# Mutations in a minibinder against an Emticicia HPt domain-containing protein

The target is an HPt domain-containing protein from Emticicia.

Target sequence: MFETHQFNTILDKEFLLENYDTLEYLLEVFGDFLALMPEEVEEIKAAQAENDKDKVVRKIHAISSAVGFVGGIDLSDRMKKFEVKAKNDPDFDIANEESQAIVNEIDAFIGIIQQEYNQLS

Starting binder: SRKSEPMFNNAVRQLRSMGYPDPENAEHYEELLEAVIDGYRDVPGLTDKEFEEFVEYAKEKLQ

The two are predicted to dock like this:
Amino acid sequence: MFETHQFNTILDKEFLLENYDTLEYLLEVFGDFLALMPEEVEEIKAAQAENDKDKVVRKIHAISSAVGFVGGIDLSDRMKKFEVKAKNDPDFDIANEESQAIVNEIDAFIGIIQQEYNQLS
Amino acid sequence: SRKSEPMFNNAVRQLRSMGYPDPENAEHYEELLEAVIDGYRDVPGLTDKEFEEFVEYAKEKLQ
């Protein structure tokens, strides 16, 4: 049952159950995320390759909200801290190891949401 | 829209983790409202109507 489902530990179960009162609603939210986020991640990678810091920061800002909305509270908070750091440091390298790691975490997160969607549907 | 409440809850929780003032502090109402709204500006898949409904929801909840 939805309320007894063993969500992946990177997801905040309490947030999800507090805000999404039916399985159908939760699956709609996960489905919308899965439909949109792979392209958003590819756009970040393209912006990194072009050294377009402003675009990377804008995309991270929007994606962090979407990640939080589907229960990825910890990743969302770390993405926001990354955004603030990148925005406030004129010498910040948007292709450094930290920047690549955060993007890789978003890719992995999409995969985890796909697994949860499959198990719950 | 159904999205307004989870958007608001996530925005407030995240801002509190960043050190923003408690929502019950009226001196910071405009600053807090703008920060909450900015969290969901231009989010992919969010329609203009849904965003406008979220803005109105946030105004009501924060006053």

All structures and mutation effects described here are computed predictions, not measurements.

Round 1. For G39->Y + V43->L, predicted affinity is down from the starting design. In binder helix 2, Y39 keeps the backbone hydrogen bond to target S65 and adds packing against target S65 and K80. In the following loop, V43 only grazes target A62 and S65, whereas L43 rests against target S65 and A66. The added contacts do not explain the decline, and neither mutation can be blamed alone.

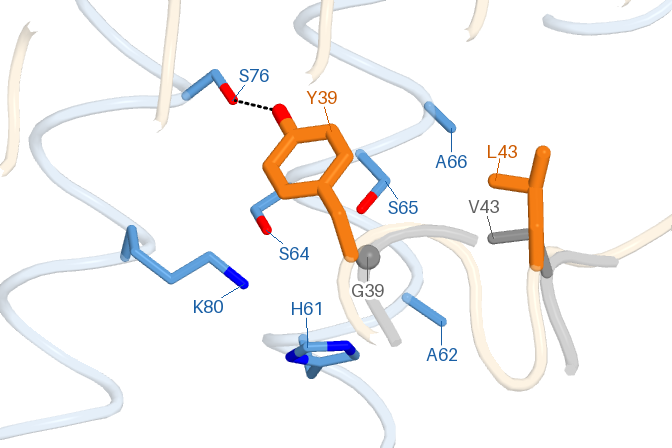
G39->Y + V43->L near target A62, S65, A66 and K80, with old side chains gray, new ones orange and target residues blue. Each close-up shows one of several predicted models, with close polar atoms joined by dashes; the discussion ignores those that don't recur across predictions.

Round 2. Variant S17->A has lower predicted affinity than the incumbent, still the starting design. Either side chain, in binder helix 1, only brushes target D77. Nearby, however, binder R13 trades its salt bridge with target D77 for one with target D12, and binder Q14 loses hydrogen bonds to target D77 and the S76 backbone. The cost may lie in this rearrangement.

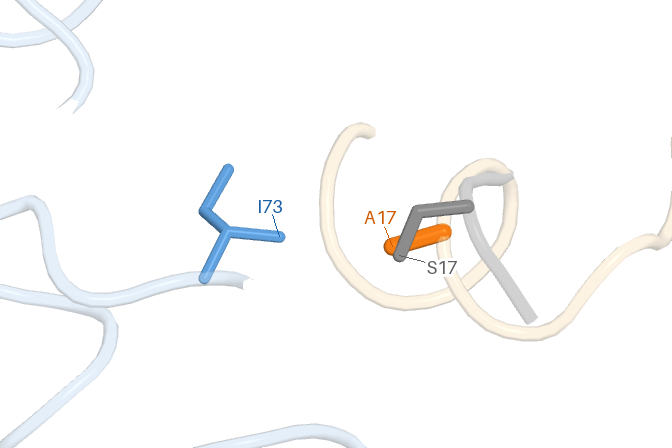
S17->A near target I73, with the old binder laid onto the new pose.

Round 3. The mutation modeled here is D38->Y, and it appears to impair binding. D38, in binder helix 2, makes a backbone hydrogen bond to target H61. Tyrosine removes a negative charge and adds a bulky ring, but the variant cannot be placed reliably on the target, so the cause stays open.

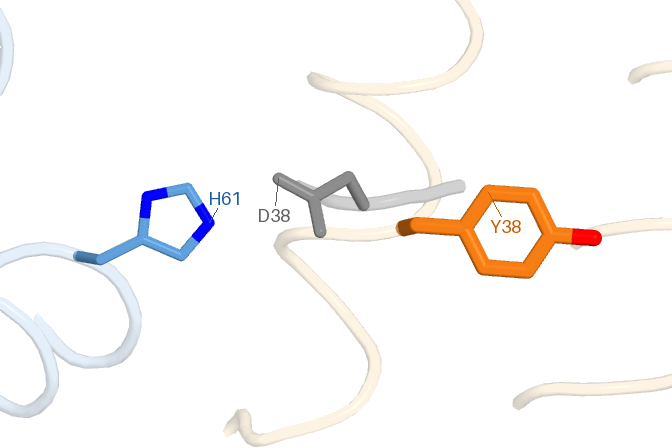
D38->Y beside target H61.

Round 4. The N10->D + S17->E variant is expected to bind far less tightly than the incumbent. Binder N10, in helix 1, lies against target F15 and G68, while S17 skims target D77. The variant's binding geometry is uncertain. A carboxylate at position 10 may be costly to bury beside a phenyl ring, but this round cannot separate the two mutations.

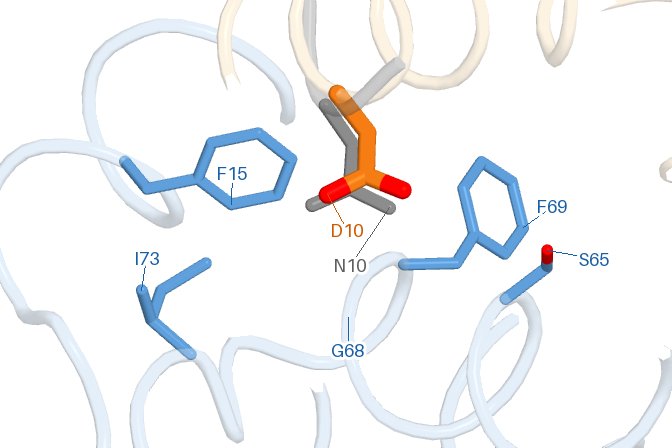
N10->D among target F15, S65, G68, F69 and I73.

Round 5. Once G39->A is introduced, predicted binding becomes tighter, and the variant is the new incumbent. A39 retains the backbone hydrogen bond to target S65, while its neighbor Y40 gains a hydrogen bond to the target S65 backbone and contact with target F69. Alanine favors a helix more than glycine does, so it may steady binder helix 2 and help position Y40.

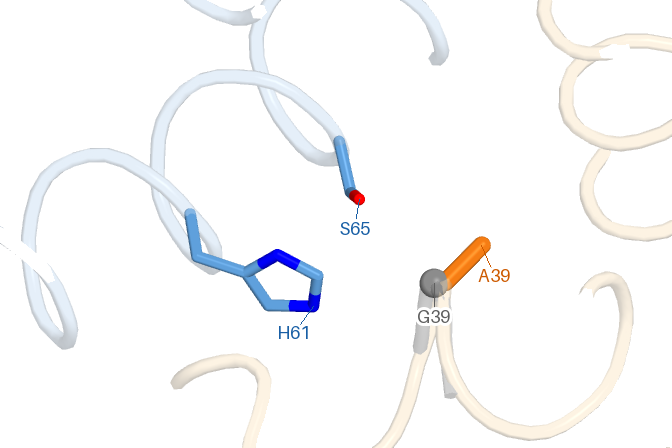
G39->A beside target H61 and S65.

Round 6. A39->L renders the binder less sticky toward the target in the prediction, so A39 stays. Leucine keeps the backbone bond to target S65 and reaches target K80. Elsewhere, binder R2 and R13 lose salt bridges to target D21 and D77, respectively, and binder Q14 loses its bond to the target S76 backbone. Taken with Y39 earlier, this suggests that a large side chain fits poorly here.

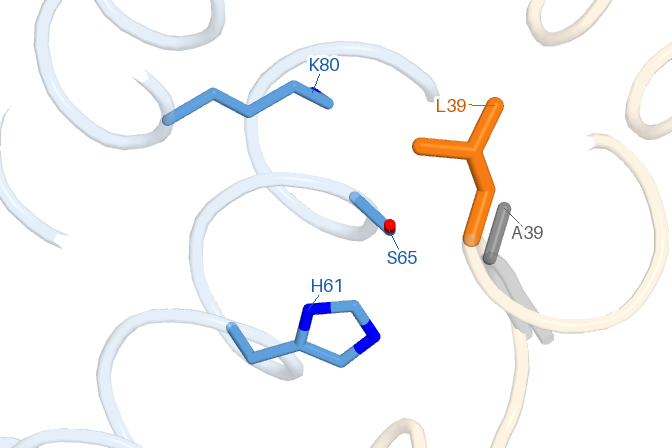
A39->L with target H61, S65 and K80.

Round 7. For L15->A + S17->E, predicted affinity is sharply up, and both helix 1 mutations join A39 in the incumbent. Binder position 15 has no lasting target contact before or after. E17 forms a salt bridge with target K81, although it sits near the like charge of target D77, which serine only brushes. The bridge is a plausible contributor, but an indirect effect of A15 cannot be excluded. The contrast with round 4 casts suspicion on N10->D there, though the backgrounds differ.

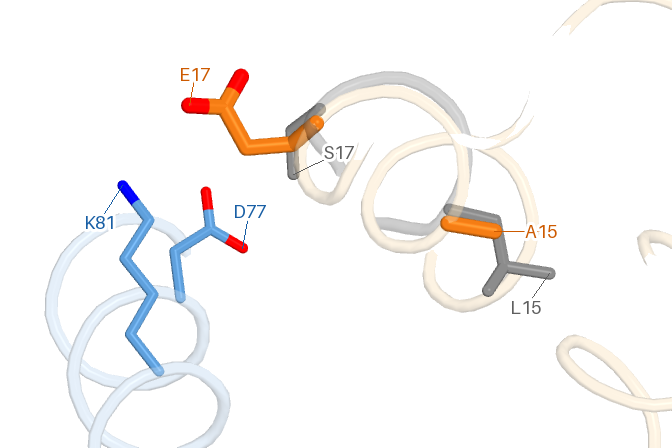
L15->A + S17->E with target D77 and K81.

Round 8. Variant P44->W shows a large drop in computed affinity relative to the incumbent. P44, in the loop after binder helix 2, sits against target E40; with tryptophan, no dependable arrangement of the complex emerges. Proline's compact ring may hold the loop in a shape that a large aromatic residue cannot maintain.

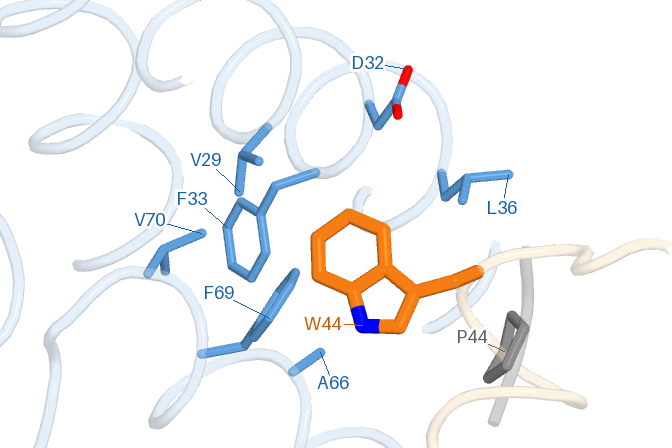
P44->W with target D32, F33, L36 and F69.

Round 9. E17->H is modeled next, and it appears to weaken binding. Histidine still touches target D77 and K81 and removes the like-charge pairing with D77, but the salt bridge to K81 disappears. Because histidine is mostly neutral, the result suggests that attraction to the lysine outweighs repulsion from the aspartate.

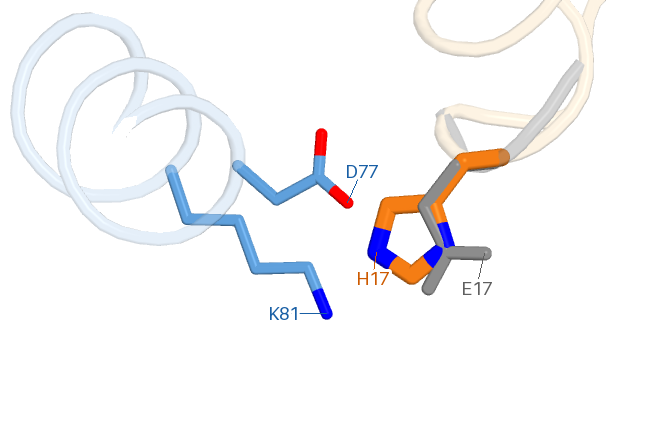
E17->H beside target D77 and K81.

Round 10. The G45->S variant is predicted to bind much less tightly than the incumbent. Both residues at this binder loop position make only glancing contact with target L36, and binder R41 gains a backbone hydrogen bond to target H61. These contacts do not account for the loss. Possibly the loop needs backbone angles that glycine adopts more easily than serine.

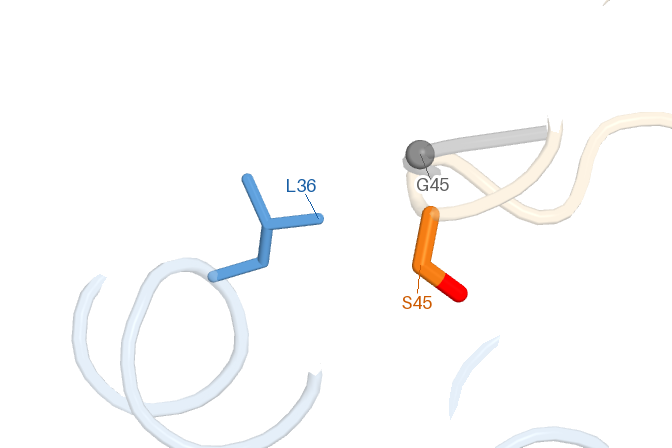
G45->S near target L36.

Round 11. Once P6->A is introduced, the design becomes a far weaker binder by prediction. In binder helix 1, alanine meets the same target residues as proline: N19, Y20 and F69. Binder K3 gains a backbone hydrogen bond to target Y25, while binder Y40 loses its bond to the target S65 backbone. Proline's ring may fill this largely aromatic patch more completely than a methyl group does.

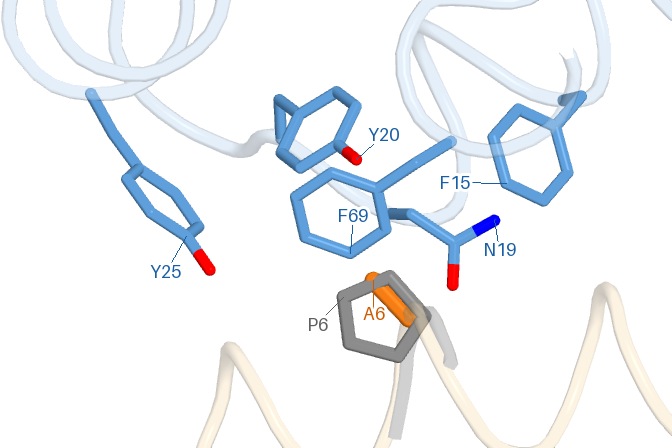
P6->A among target F15, N19, Y20, Y25 and F69.

Round 12. M18->R + D38->E leaves the modeled binder much less sticky toward the target. In binder helix 1, M18 lies along target K80 and K81, whereas R18 finds no stable partner. E38 preserves the backbone bond to target H61. Binder E17 loses its bridge to target K81, and binder Q14 its bond to the target S76 backbone. Repulsion between arginine and the lysines is a reasonable explanation, though E38 may share the blame.

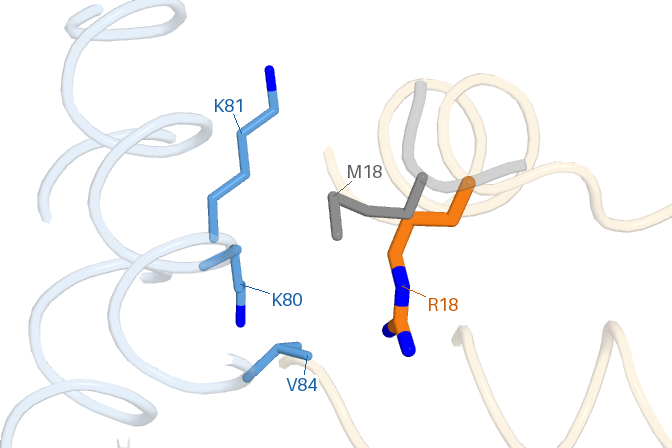
M18->R with target K80, K81 and V84.

Round 13. For Q14->A + F51->L, predicted affinity is up, and both mutations enter the incumbent. In binder helix 1, A14 gives up glutamine's hydrogen bonds to target S76 and D77 but stays against target K80. Position 51, in binder helix 3, has no persistent target contact with either side chain. Binder N10 replaces Y40 in bonding to the target S65 backbone, and Y40 leaves target F69. Binder E17 and R41 settle against target D77 and H61, respectively. A smaller residue at 14 may let the helix seat differently, but L51 could also act through the fold.

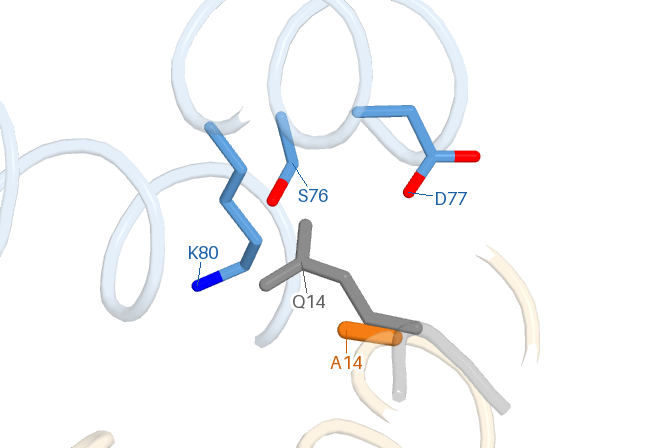
Q14->A beside target S76, D77 and K80.

Round 14. Variant R2->Q + A14->K has greatly decreased predicted affinity relative to the incumbent. In the binder's N-terminal loop, Q2 keeps arginine's backbone hydrogen bond and packing with target Y25. K14 exchanges contact with target K80 for hydrogen bonds to target S64 and S65. Binder M18, R41 and P44 lose their respective contacts with target K81, H61 and L36. A long cationic side chain may be unwelcome near target K80, but neither mutation is tested alone.

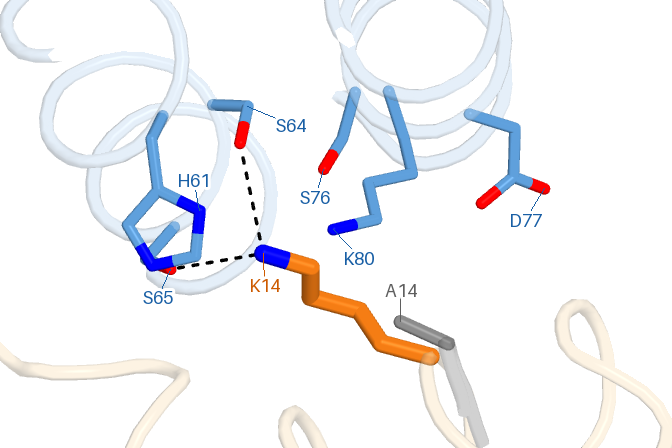
A14->K with target H61, S64, S65, S76, D77 and K80.

Round 15. The modeled change is R13->L, and it appears to impair binding severely. R13, in binder helix 1, both leans on target I73 and forms a salt bridge with target D77. Leucine does neither and contacts target F15 instead. Binder Y40 regains its contacts with target S65 and F69, while binder N10, R41 and P44 lose interactions. Hydrophobic packing seems a poor substitute for arginine's reach and charge.

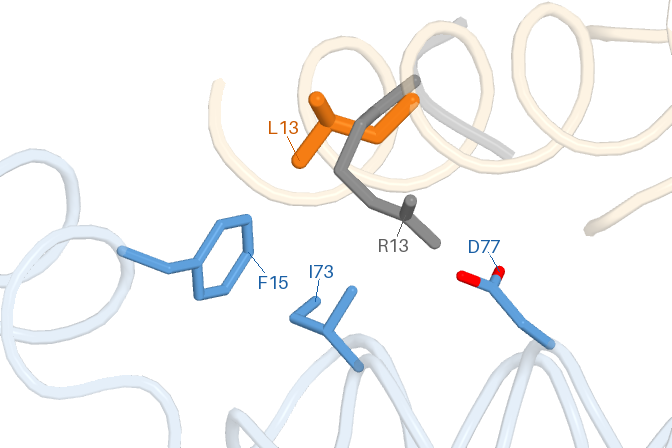
R13->L with target F15, I73 and D77.

Round 16. The R2->V variant is expected to bind far less tightly than the incumbent. Valine retains the backbone hydrogen bond and packing with target Y25, so the local contacts offer little explanation. Farther away, binder R41 and P44 lose contact with target H61 and L36, respectively. Arginine's charge may suit the acidic surroundings of target D21 and E28, an advantage that valine and the earlier glutamine both lack.

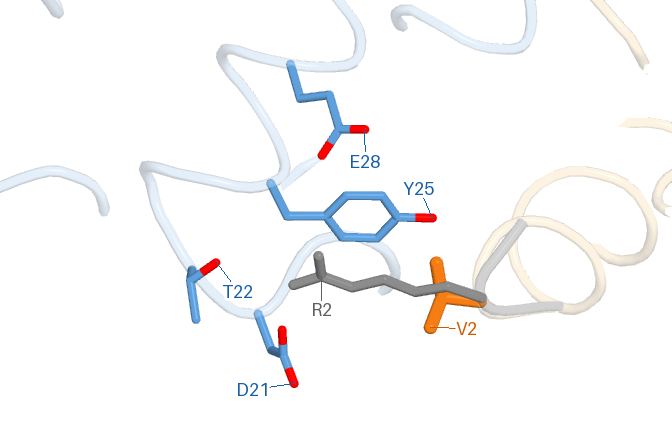
R2->V near target D21, T22, Y25 and E28.

Round 17. Once R41->M is introduced, predicted binding becomes weaker. R41, in the loop after binder helix 2, rests on target H61, whereas methionine makes no sustained contact. Binder D38 gains a hydrogen bond to target H61, but binder N10 loses its bond to the target S65 backbone and P44 leaves target L36. Arginine's flat, polar end may suit the histidine ring better than a thioether does.

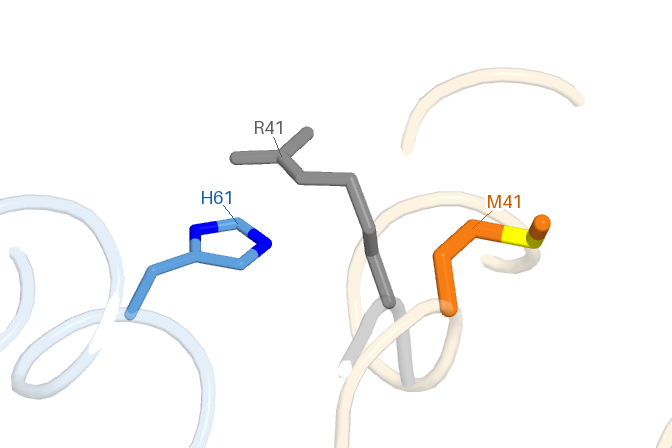
R41->M beside target H61.

Round 18. E17->Y renders the binder far less sticky in the prediction, and the incumbent stands. Glutamate's contact with target D77 and salt bridge to target K81 vanish, and tyrosine lies against target F69 instead. That residue otherwise meets the start of binder helix 1, which suggests a substantial shift in how the binder sits.

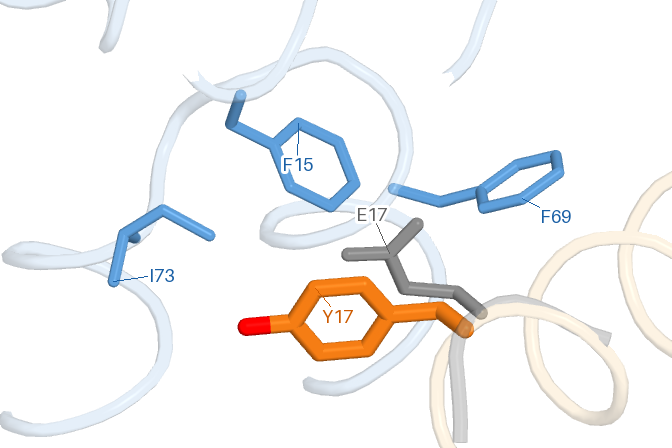
E17->Y with target F15, F69 and I73, the old binder laid onto the new pose.

The best design overall is the incumbent from round 13, carrying Q14->A + L15->A + S17->E + G39->A + F51->L. It is predicted to bind far better than the starting design, and its interface is modeled with confidence.

Final binder: SRKSEPMFNNAVRAAREMGYPDPENAEHYEELLEAVIDAYRDVPGLTDKELEEFVEYAKEKLQ

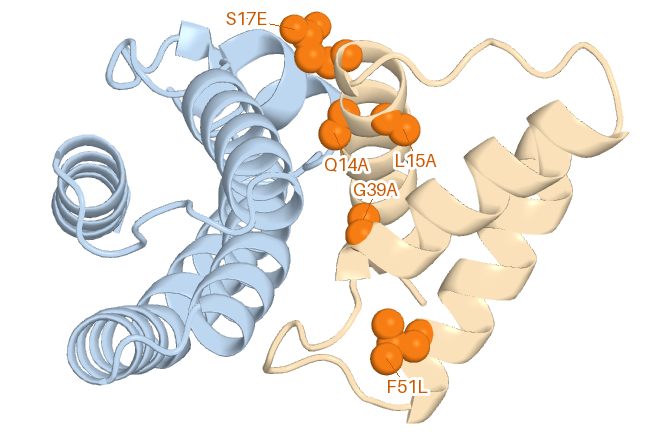
The final complex, with the target pale blue, the binder pale orange and side chains that differ from the start as orange spheres.

The predictions favor a binder whose helix 1 spans an aromatic patch and a charged patch on the target. At the first, binder K3, P6 and M7 cover target F69, with proline much preferred to alanine at 6. Binder N9 bonds to target N19, and the neutral N10 lies against target F15 and G68. Just before the helix, arginine is favored at 2, beside target Y25. At the charged patch, the preference is for complementary pairs: binder R13 with target D77, and binder E17 with target K81. The uncharged binder residues A14 and M18 lie against target K80, although their support comes only from paired mutations.

Around target H61 and S65, the predictions favor binder D38, a small helix-forming alanine at 39 and arginine at 41, with the untested Y40 also in contact. The loop fares best with P44 and G45 near target L36. Changes to avoid include bulky residues at binder positions 38, 39 and 44, loss of charge at 2, 13, 17 or 41 and, more tentatively, a negative charge at 10 or a positive one at 14 or 18.